The nanobody covered a mostly hydrophobic surface of a bacterial polyhydroxyalkanoic acid system protein, where two helical stretches flanked a methionine-bearing turn and a charged loop lined one edge. All structures and outcomes were computed, and the verdicts on binding describe predicted interface quality, untested by experiment.

Target sequence: MPSVNVVVDHSLNRDDAKERIKKLFDKLKEDFQDKISDVNEIWNENHSDFSFKIMGLLMKGRLSVSSSDVRLDGQIPFTALPFKKLIENTIRKEAINLLSE

Starting nanobody: EVQLVESGGGLVQAGGSLRLSCVASGIDISDDLMAWYRQPPGNERDWVATIYREYTLYADSVKGRFTVSRDNAKNTLYLQMNSLEPEDTATYYCWDLPVRIWGQGTLVTVSS

Predicted structure:
Amino acid sequence: MPSVNVVVDHSLNRDDAKERIKKLFDKLKEDFQDKISDVNEIWNENHSDFSFKIMGLLMKGRLSVSSSDVRLDGQIPFTALPFKKLIENTIRKEAINLLSE
Amino acid sequence: EVQLVESGGGLVQAGGSLRLSCVASGIDISDDLMAWYRQPPGNERDWVATIYREYTLYADSVKGRFTVSRDNAKNTLYLQMNSLEPEDTATYYCWDLPVRIWGQGTLVTVSS
Repeated sequence: MPSVNVVVDHSLNRDDAKERIKKLFDKLKEDFQDKISDVNEIWNENHSDFSFKIMGLLMKGRLSVSSSDVRLDGQIPFTALPFKKLIENTIRKEAINLLSE
Repeated sequence: EVQLVESGGGLVQAGGSLRLSCVASGIDISDDLMAWYRQPPGNERDWVATIYREYTLYADSVKGRFTVSRDNAKNTLYLQMNSLEPEDTATYYCWDLPVRIWGQGTLVTVSS
């Protein structure tokens, strides 16, 4: 499956960054409402396995929080490959906003 | 002000066709990811079709019958609906990734 990969640096401690980035899926739900569905996330210490659908596109993967950055490594269907950069840029923008607050 | 306005709905017999329009103002939709959703009476909104540049995706229930397209010169998104069935009865909404609100939609009623 094609990948989407986003890395956003931060200057917070790990626990503070984790707390902020946990809001990412809540913000996606607020911003996209009925356009996003089947949202699942499972946190295990400093990473989360996730999945969701938006506008007919399935995305799943792992979000990881370290002392210096947040990484999202996702997988999308091959039919979604033309959407890869749009997806990555959207996720990067939202993560930067959450970590800069 | 950014607006998306749906039109073209109406009453049609099963087997008929309609073309829906979504006219955008205040934003250029030419390269945007856009989608059509529909809300059947008493149900939640369901995804119908997505367009991004020249790439399109369709829900299984409409594949082969519906075609999404875009006219960049008119800043308009279209949904051509053929071989309509009573199950296609719904209020139809368009959506654009930068625009995050729903409009009033356009009602399509398919009679048997």

Residues were numbered sequentially along each chain, without an antibody scheme. Each design was made from, and compared with, the best so far, called the incumbent.

Design 1 carried A35T in CDR1 and came out behind in the prediction. Binder Ala35 had only grazed target Met55, and with threonine the nanobody could not be placed reliably. A branched side chain may have lacked room there. The starting sequence remained the incumbent.

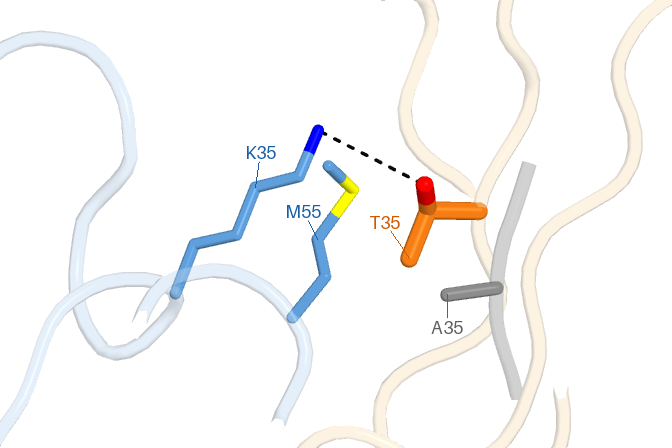
A35T beside target Lys35 and Met55, with the old side chain gray, the new one orange and target residues blue. Dashes in these pictures mark polar contacts in a single prediction; the discussion ignores those that don't recur across predictions.

Design 2 combined Y52V and Y55L in CDR2 with I101R in CDR3, and was expected to hurt binding. Binder Tyr52 had rested on target Phe83 and Leu86, and binder Tyr55 on target Pro82 and Phe83, while binder Ile101 had no lasting contact. No dependable pose emerged. Losing both rings was a plausible cause, though no mutation was isolated.

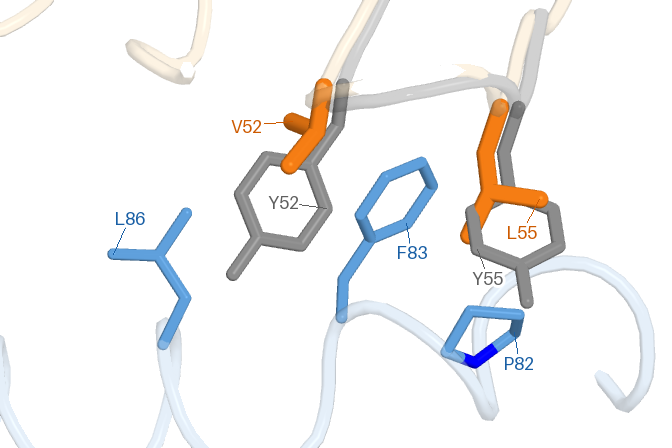
Y52V and Y55L near target Pro82, Phe83 and Leu86.

Design 3, L97F in CDR3, was predicted to improve binding. Leucine had lain against target Phe32; phenylalanine kept that contact and also reached target Met55 and Thr90. The larger, flat side chain probably filled this hydrophobic space better. This became the incumbent.

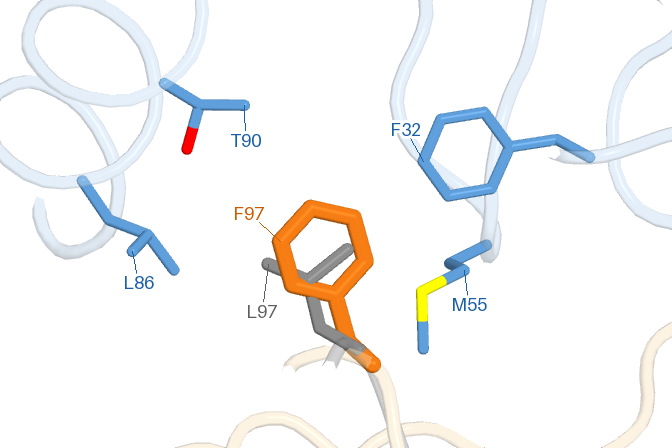
L97F among target Phe32, Met55, Leu86 and Thr90.

Design 4 joined Y52W and Y55H in CDR2 to W95T in CDR3 and came out ahead in the prediction. Both new rings kept their predecessors' partners among target Pro82, Phe83 and Leu86. Binder Trp95 had touched target Phe32, Lys35 and Met55, whereas threonine kept only the lysine and hydrogen-bonded to it. Binder Tyr37 and Trp102 gained packing on target Met55 and Asp34, respectively, and binder Arg100 lost a salt bridge to target Glu94. A small polar residue may have suited the charged loop, but credit could not be divided. All three mutations were kept.

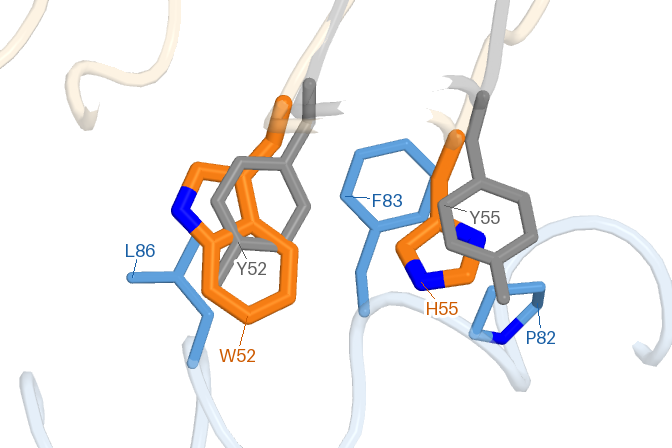
Y52W and Y55H beside target Pro82, Phe83 and Leu86.

Design 5, with T50I in CDR2 and R100Y in CDR3, was predicted to impair binding severely. Binder Thr50 had hydrogen-bonded to the backbone of target Met55, and binder Arg100 had lain against target Asp31 and Phe32. The pose became uncertain, perhaps because the pair removed both a hydroxyl and a positive charge near an acidic residue.

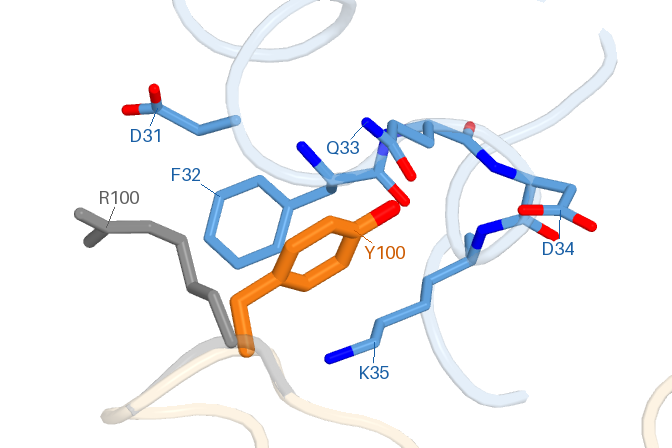
R100Y laid onto the earlier pose, with target Asp31 through Lys35.

Design 6 paired L33W in CDR1 with H55Y in CDR2 and was expected to help binding. Binder Leu33 had contacted target Met55, Phe83 and Leu86; tryptophan contacted target Ile54, Met55 and Leu86, its broad ring apparently spanning strand and helix. The restored tyrosine kept histidine's partners. Binder Phe97 gained a backbone hydrogen bond to target Lys35, while binder Tyr37 lost its hydrogen bonds to the target backbone. Both mutations entered the incumbent.

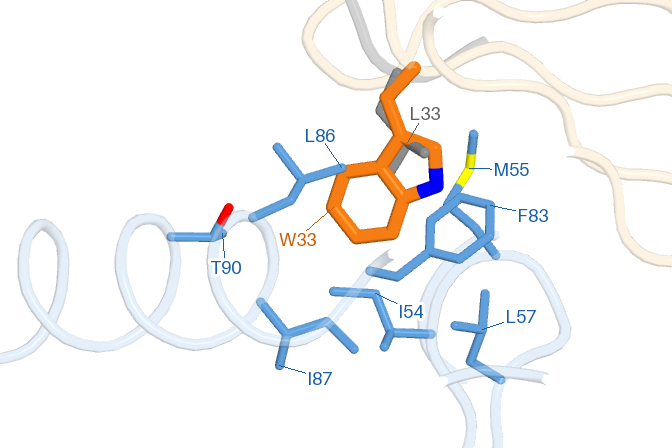
L33W among target Ile54, Met55, Phe83 and Leu86.

With W52Q in CDR2 and R100K in CDR3, design 7 fell far behind in the prediction. Glutamine still met target Phe83 but lost target Leu86. Lysine stayed against target Asp31 without arginine's salt bridge, and binder Tyr55 slipped off target Phe83. Reduced hydrophobic cover, poorer charge pairing or both could have been responsible.

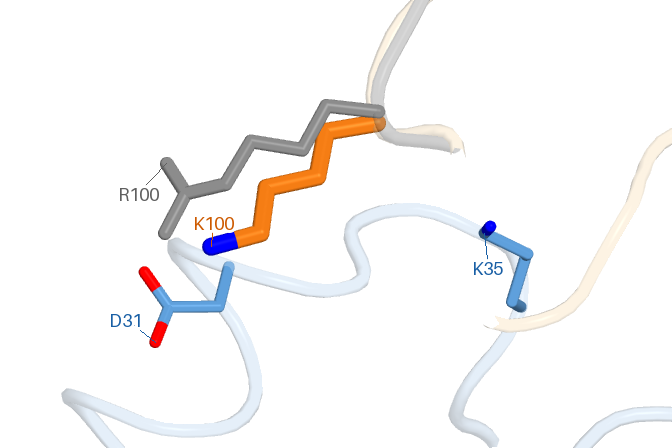
R100K near target Asp31 and Lys35, with the old binder laid onto the new pose.

Design 8 introduced A35S in CDR1 and F97I in CDR3, which were predicted to diminish binding sharply. Binder Ala35 had sat against target Met55, and binder Phe97 against target Phe32, Ile54, Met55 and Thr90. No reliable complex was obtained. Added polarity and a missing ring may both have disturbed packing around the methionine.

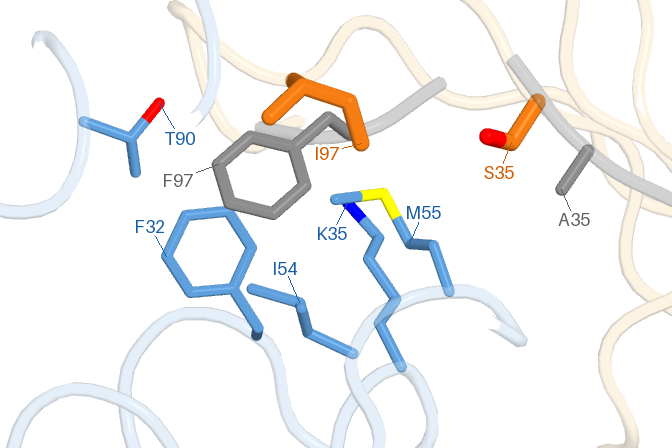
F97I and A35S with target Phe32, Ile54, Met55 and Thr90.

Design 9 introduced L57A in CDR2 and P98A in CDR3, which were predicted to boost binding. Binder Leu57 had contacted target Leu57, Thr79, Ala80 and Phe83, while alanine merely brushed target Leu57. Binder position 98 was marginal before and after. Binder Thr50 traded its hydrogen bond to target Met55 for packing on target Leu57. The contacts did not explain the gain. Both alanines were carried forward.

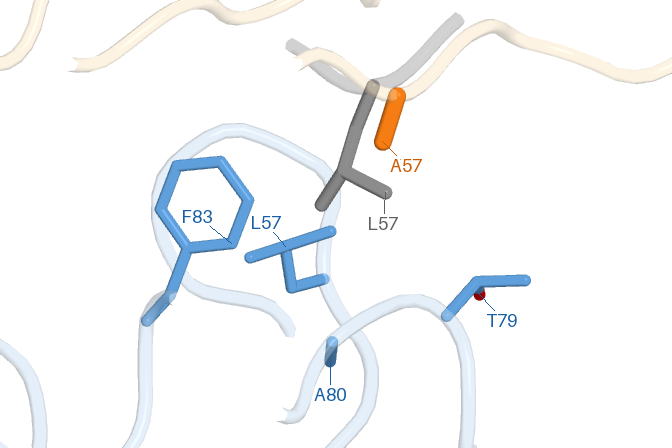
L57A beside target Leu57, Thr79, Ala80 and Phe83.

Design 10, the single CDR1 reversion W33L, was expected to hurt binding badly. Binder Trp33 had covered target Ile54, Met55, Phe83 and Leu86, and leucine left the nanobody without a trustworthy pose. This isolated the tryptophan's value in the incumbent and suggested that leucine was too small for the patch.

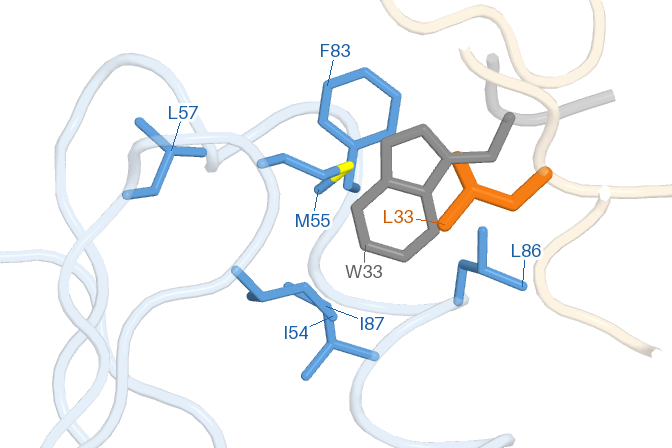
W33L among target Ile54, Met55, Phe83 and Leu86.

Design 11 combined W33L with W52Y in CDR2 and came out far behind in the prediction. Tyrosine preserved the contacts with target Phe83 and Leu86, but leucine did not reach target Ile54. Target Met55 also lost packing from binder Ala35 and a hydrogen bond from binder Trp47, although binder Tyr37 regained target Lys35. Given design 10, W33L could have sufficed for the decline.

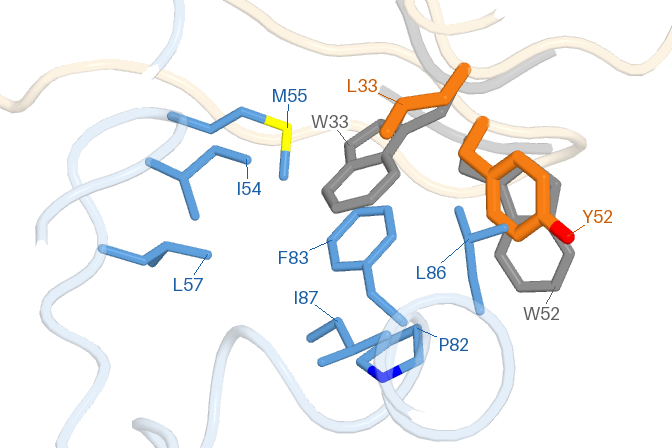
W33L and W52Y near target Ile54, Met55, Phe83 and Leu86.

In design 12, W33L, W52Y and T95W, one in each CDR, were predicted to impair binding greatly. Binder Thr95 had hydrogen-bonded to target Lys35 and touched target Met55. Its hydroxyl was now gone along with both tryptophans over the hydrophobic patch, and the pose was too uncertain to apportion the effects.

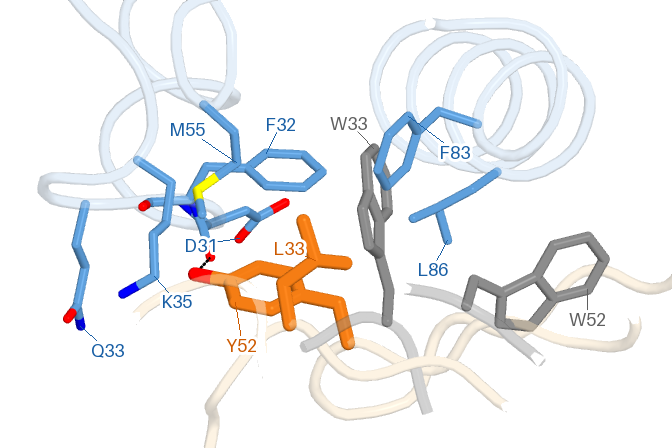
W33L and W52Y with target Phe32, Met55, Phe83 and Leu86.

Design 13 carried I51P in CDR2 and R100M in CDR3 and landed far behind in the prediction. Binder Arg100 had formed a salt bridge with target Asp31 and hydrogen-bonded to its backbone, which a methionine side chain could not do. Binder Ile51 had hardly met target Phe83, but proline might have distorted the nanobody's own strand. No convincing pose remained.

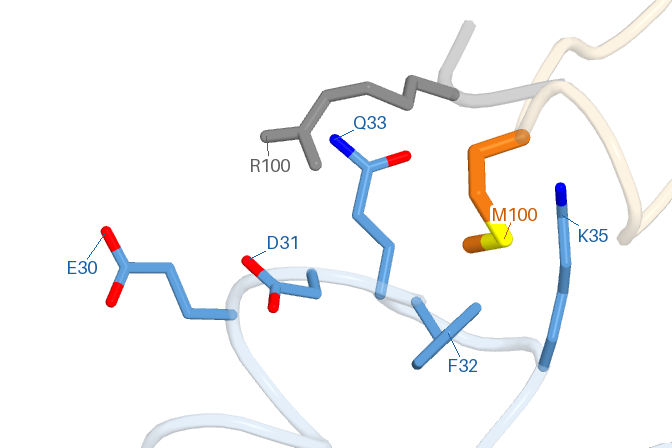
R100M laid onto the earlier pose, near target Glu30, Asp31 and Gln33.

M34Y in CDR1 and T56I in CDR2 made up design 14, which was expected to hurt binding substantially. Before and after, these positions only skimmed target Met55 and Phe83, respectively. The contacts offered no explanation, though strain within the nanobody was possible.

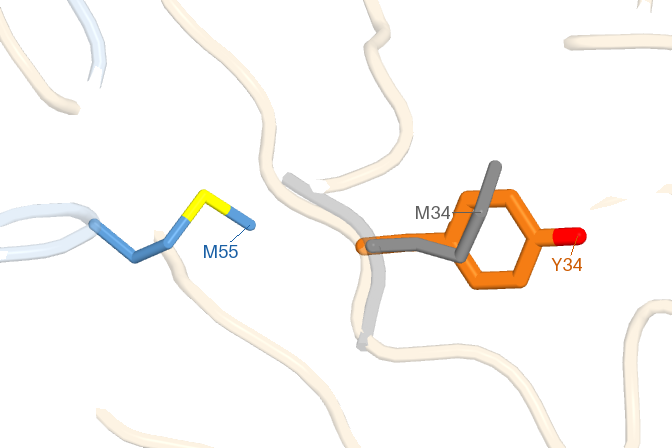
M34Y beside target Met55.

Design 15, F97W in CDR3, was predicted to diminish binding greatly. Tryptophan kept phenylalanine's packing partners, added target Lys35 and Ile36, and hydrogen-bonded to target Thr90, but the backbone hydrogen bond to target Lys35 disappeared. The bulkier ring may have displaced the loop. Together with design 3, this suggested a preferred size near that of phenylalanine.

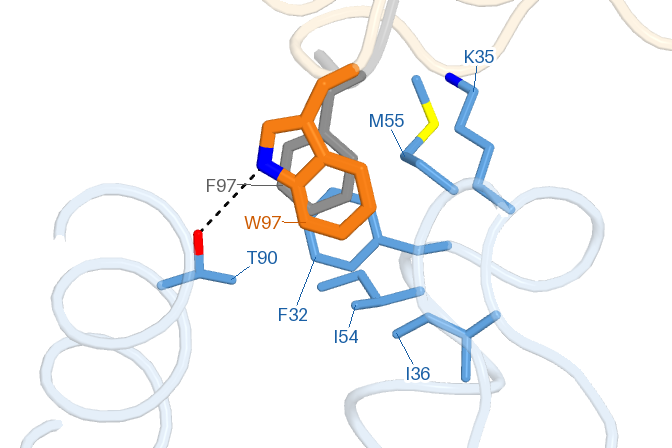
F97W among target Phe32, Lys35, Ile36, Met55 and Thr90.

Design 16 placed T95Y and F97I in CDR3 and came out far behind in the prediction. Both original residues had hydrogen-bonded to target Lys35 and packed against target Met55, and the variant could not be positioned with confidence. Tyrosine may have crowded the lysine while isoleucine underfilled the space beside target Phe32, but neither was tried alone.

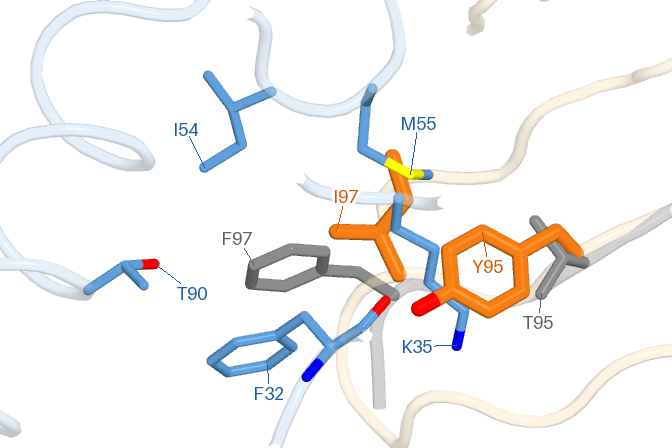
F97I and T95Y laid onto the earlier pose, with target Phe32, Lys35 and Met55.

In design 17, the CDR2 mutations Y55H and A57L were predicted to impair binding markedly. Histidine retained target Pro82 and Phe83, and leucine recovered target Leu57, Thr79 and Phe83. Binder Thr50 reversed the trade seen in design 9, hinting that leucine altered how CDR2 sat. The added contacts did not account for the loss.

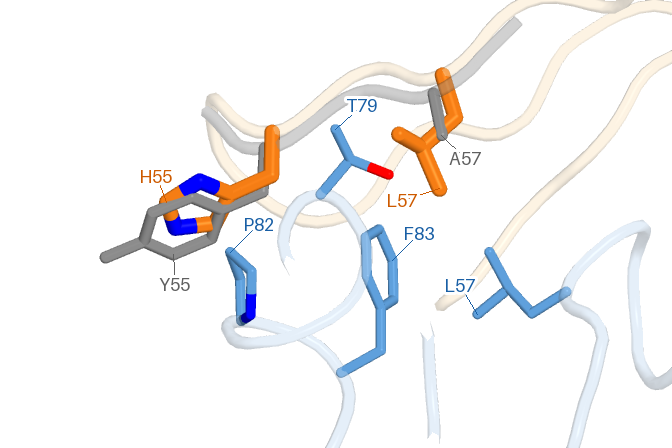
Y55H and A57L near target Leu57, Thr79, Pro82 and Phe83.

Design 18 brought together W33L in CDR1 and T95W in CDR3 and was expected to hurt binding severely. It removed the ring that had reached target Ile54 and the threonine that had bonded to target Lys35. As in design 12, no reliable pose appeared, even with binder Trp52 retained.

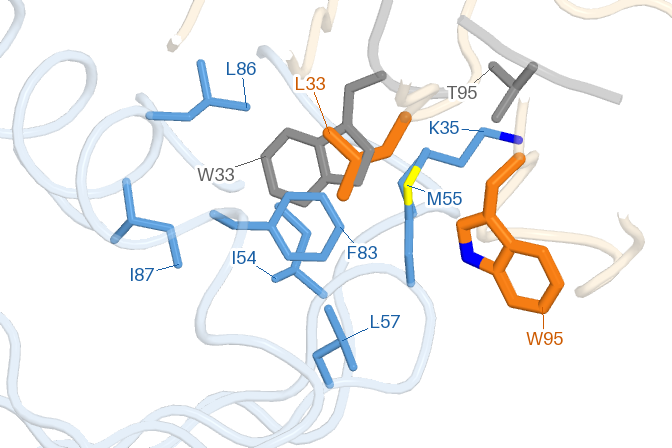
W33L and T95W with target Lys35, Ile54, Met55 and Leu86.

Design 19, Y55R in CDR2, was predicted to diminish binding steeply. Tyrosine had covered target Pro82 and Phe83, whereas arginine met only the proline, and binder Trp102 lost a hydrogen bond to target Gln33. A flexible, charged side chain was probably a poor match for those two nonpolar rings.

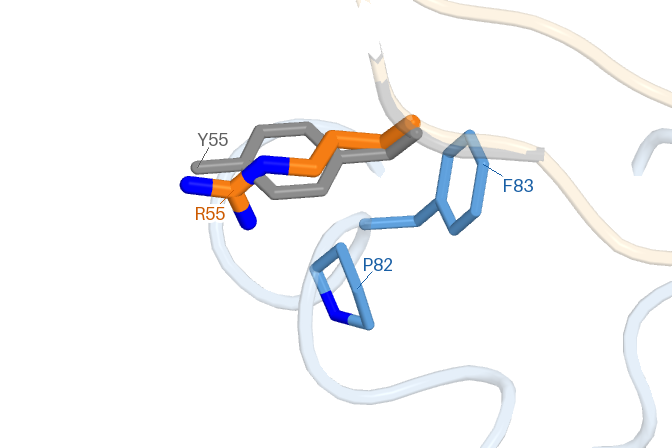
Y55R beside target Pro82 and Phe83.

Design 9 was the best overall, differing from the start by L33W, Y52W, L57A, W95T, L97F and P98A. It came out far ahead of the starting nanobody in the prediction, with a confidently modelled interface.

Final nanobody: EVQLVESGGGLVQAGGSLRLSCVASGIDISDDWMAWYRQPPGNERDWVATIWREYTAYADSVKGRFTVSRDNAKNTLYLQMNSLEPEDTATYYCTDFAVRIWGQGTLVTVSS

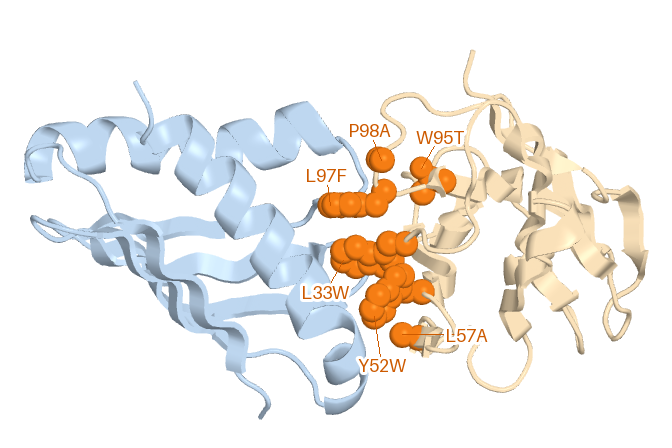
The final complex, with the target pale blue, the binder pale orange and side chains that differ from the start as orange spheres.

The predictions favored aromatic cover of the hydrophobic surface: binder Trp33 across target Ile54, Met55, Phe83 and Leu86, binder Phe97 among target Phe32, Met55 and Thr90, and binder Tyr55 on target Pro82 and Phe83. Single mutations supported all three. Support for binder Trp52 on the helix, small polar Thr95 at target Lys35, and alanines at binder positions 57 and 98 came only from combined changes. At the charged edge, binder Arg100 and Arg45 paired with target Asp31 and Asp34, respectively, while binder Trp47 held the backbone of target Met55.

The predictions disfavored leucine at binder position 33, threonine at 35, arginine at 55 and tryptophan at 97, along with every combination that replaced binder Arg100 or enlarged binder Thr95. They favored rings sized to each hydrophobic patch and intact polar bonds to the charged loop over simply adding contacts.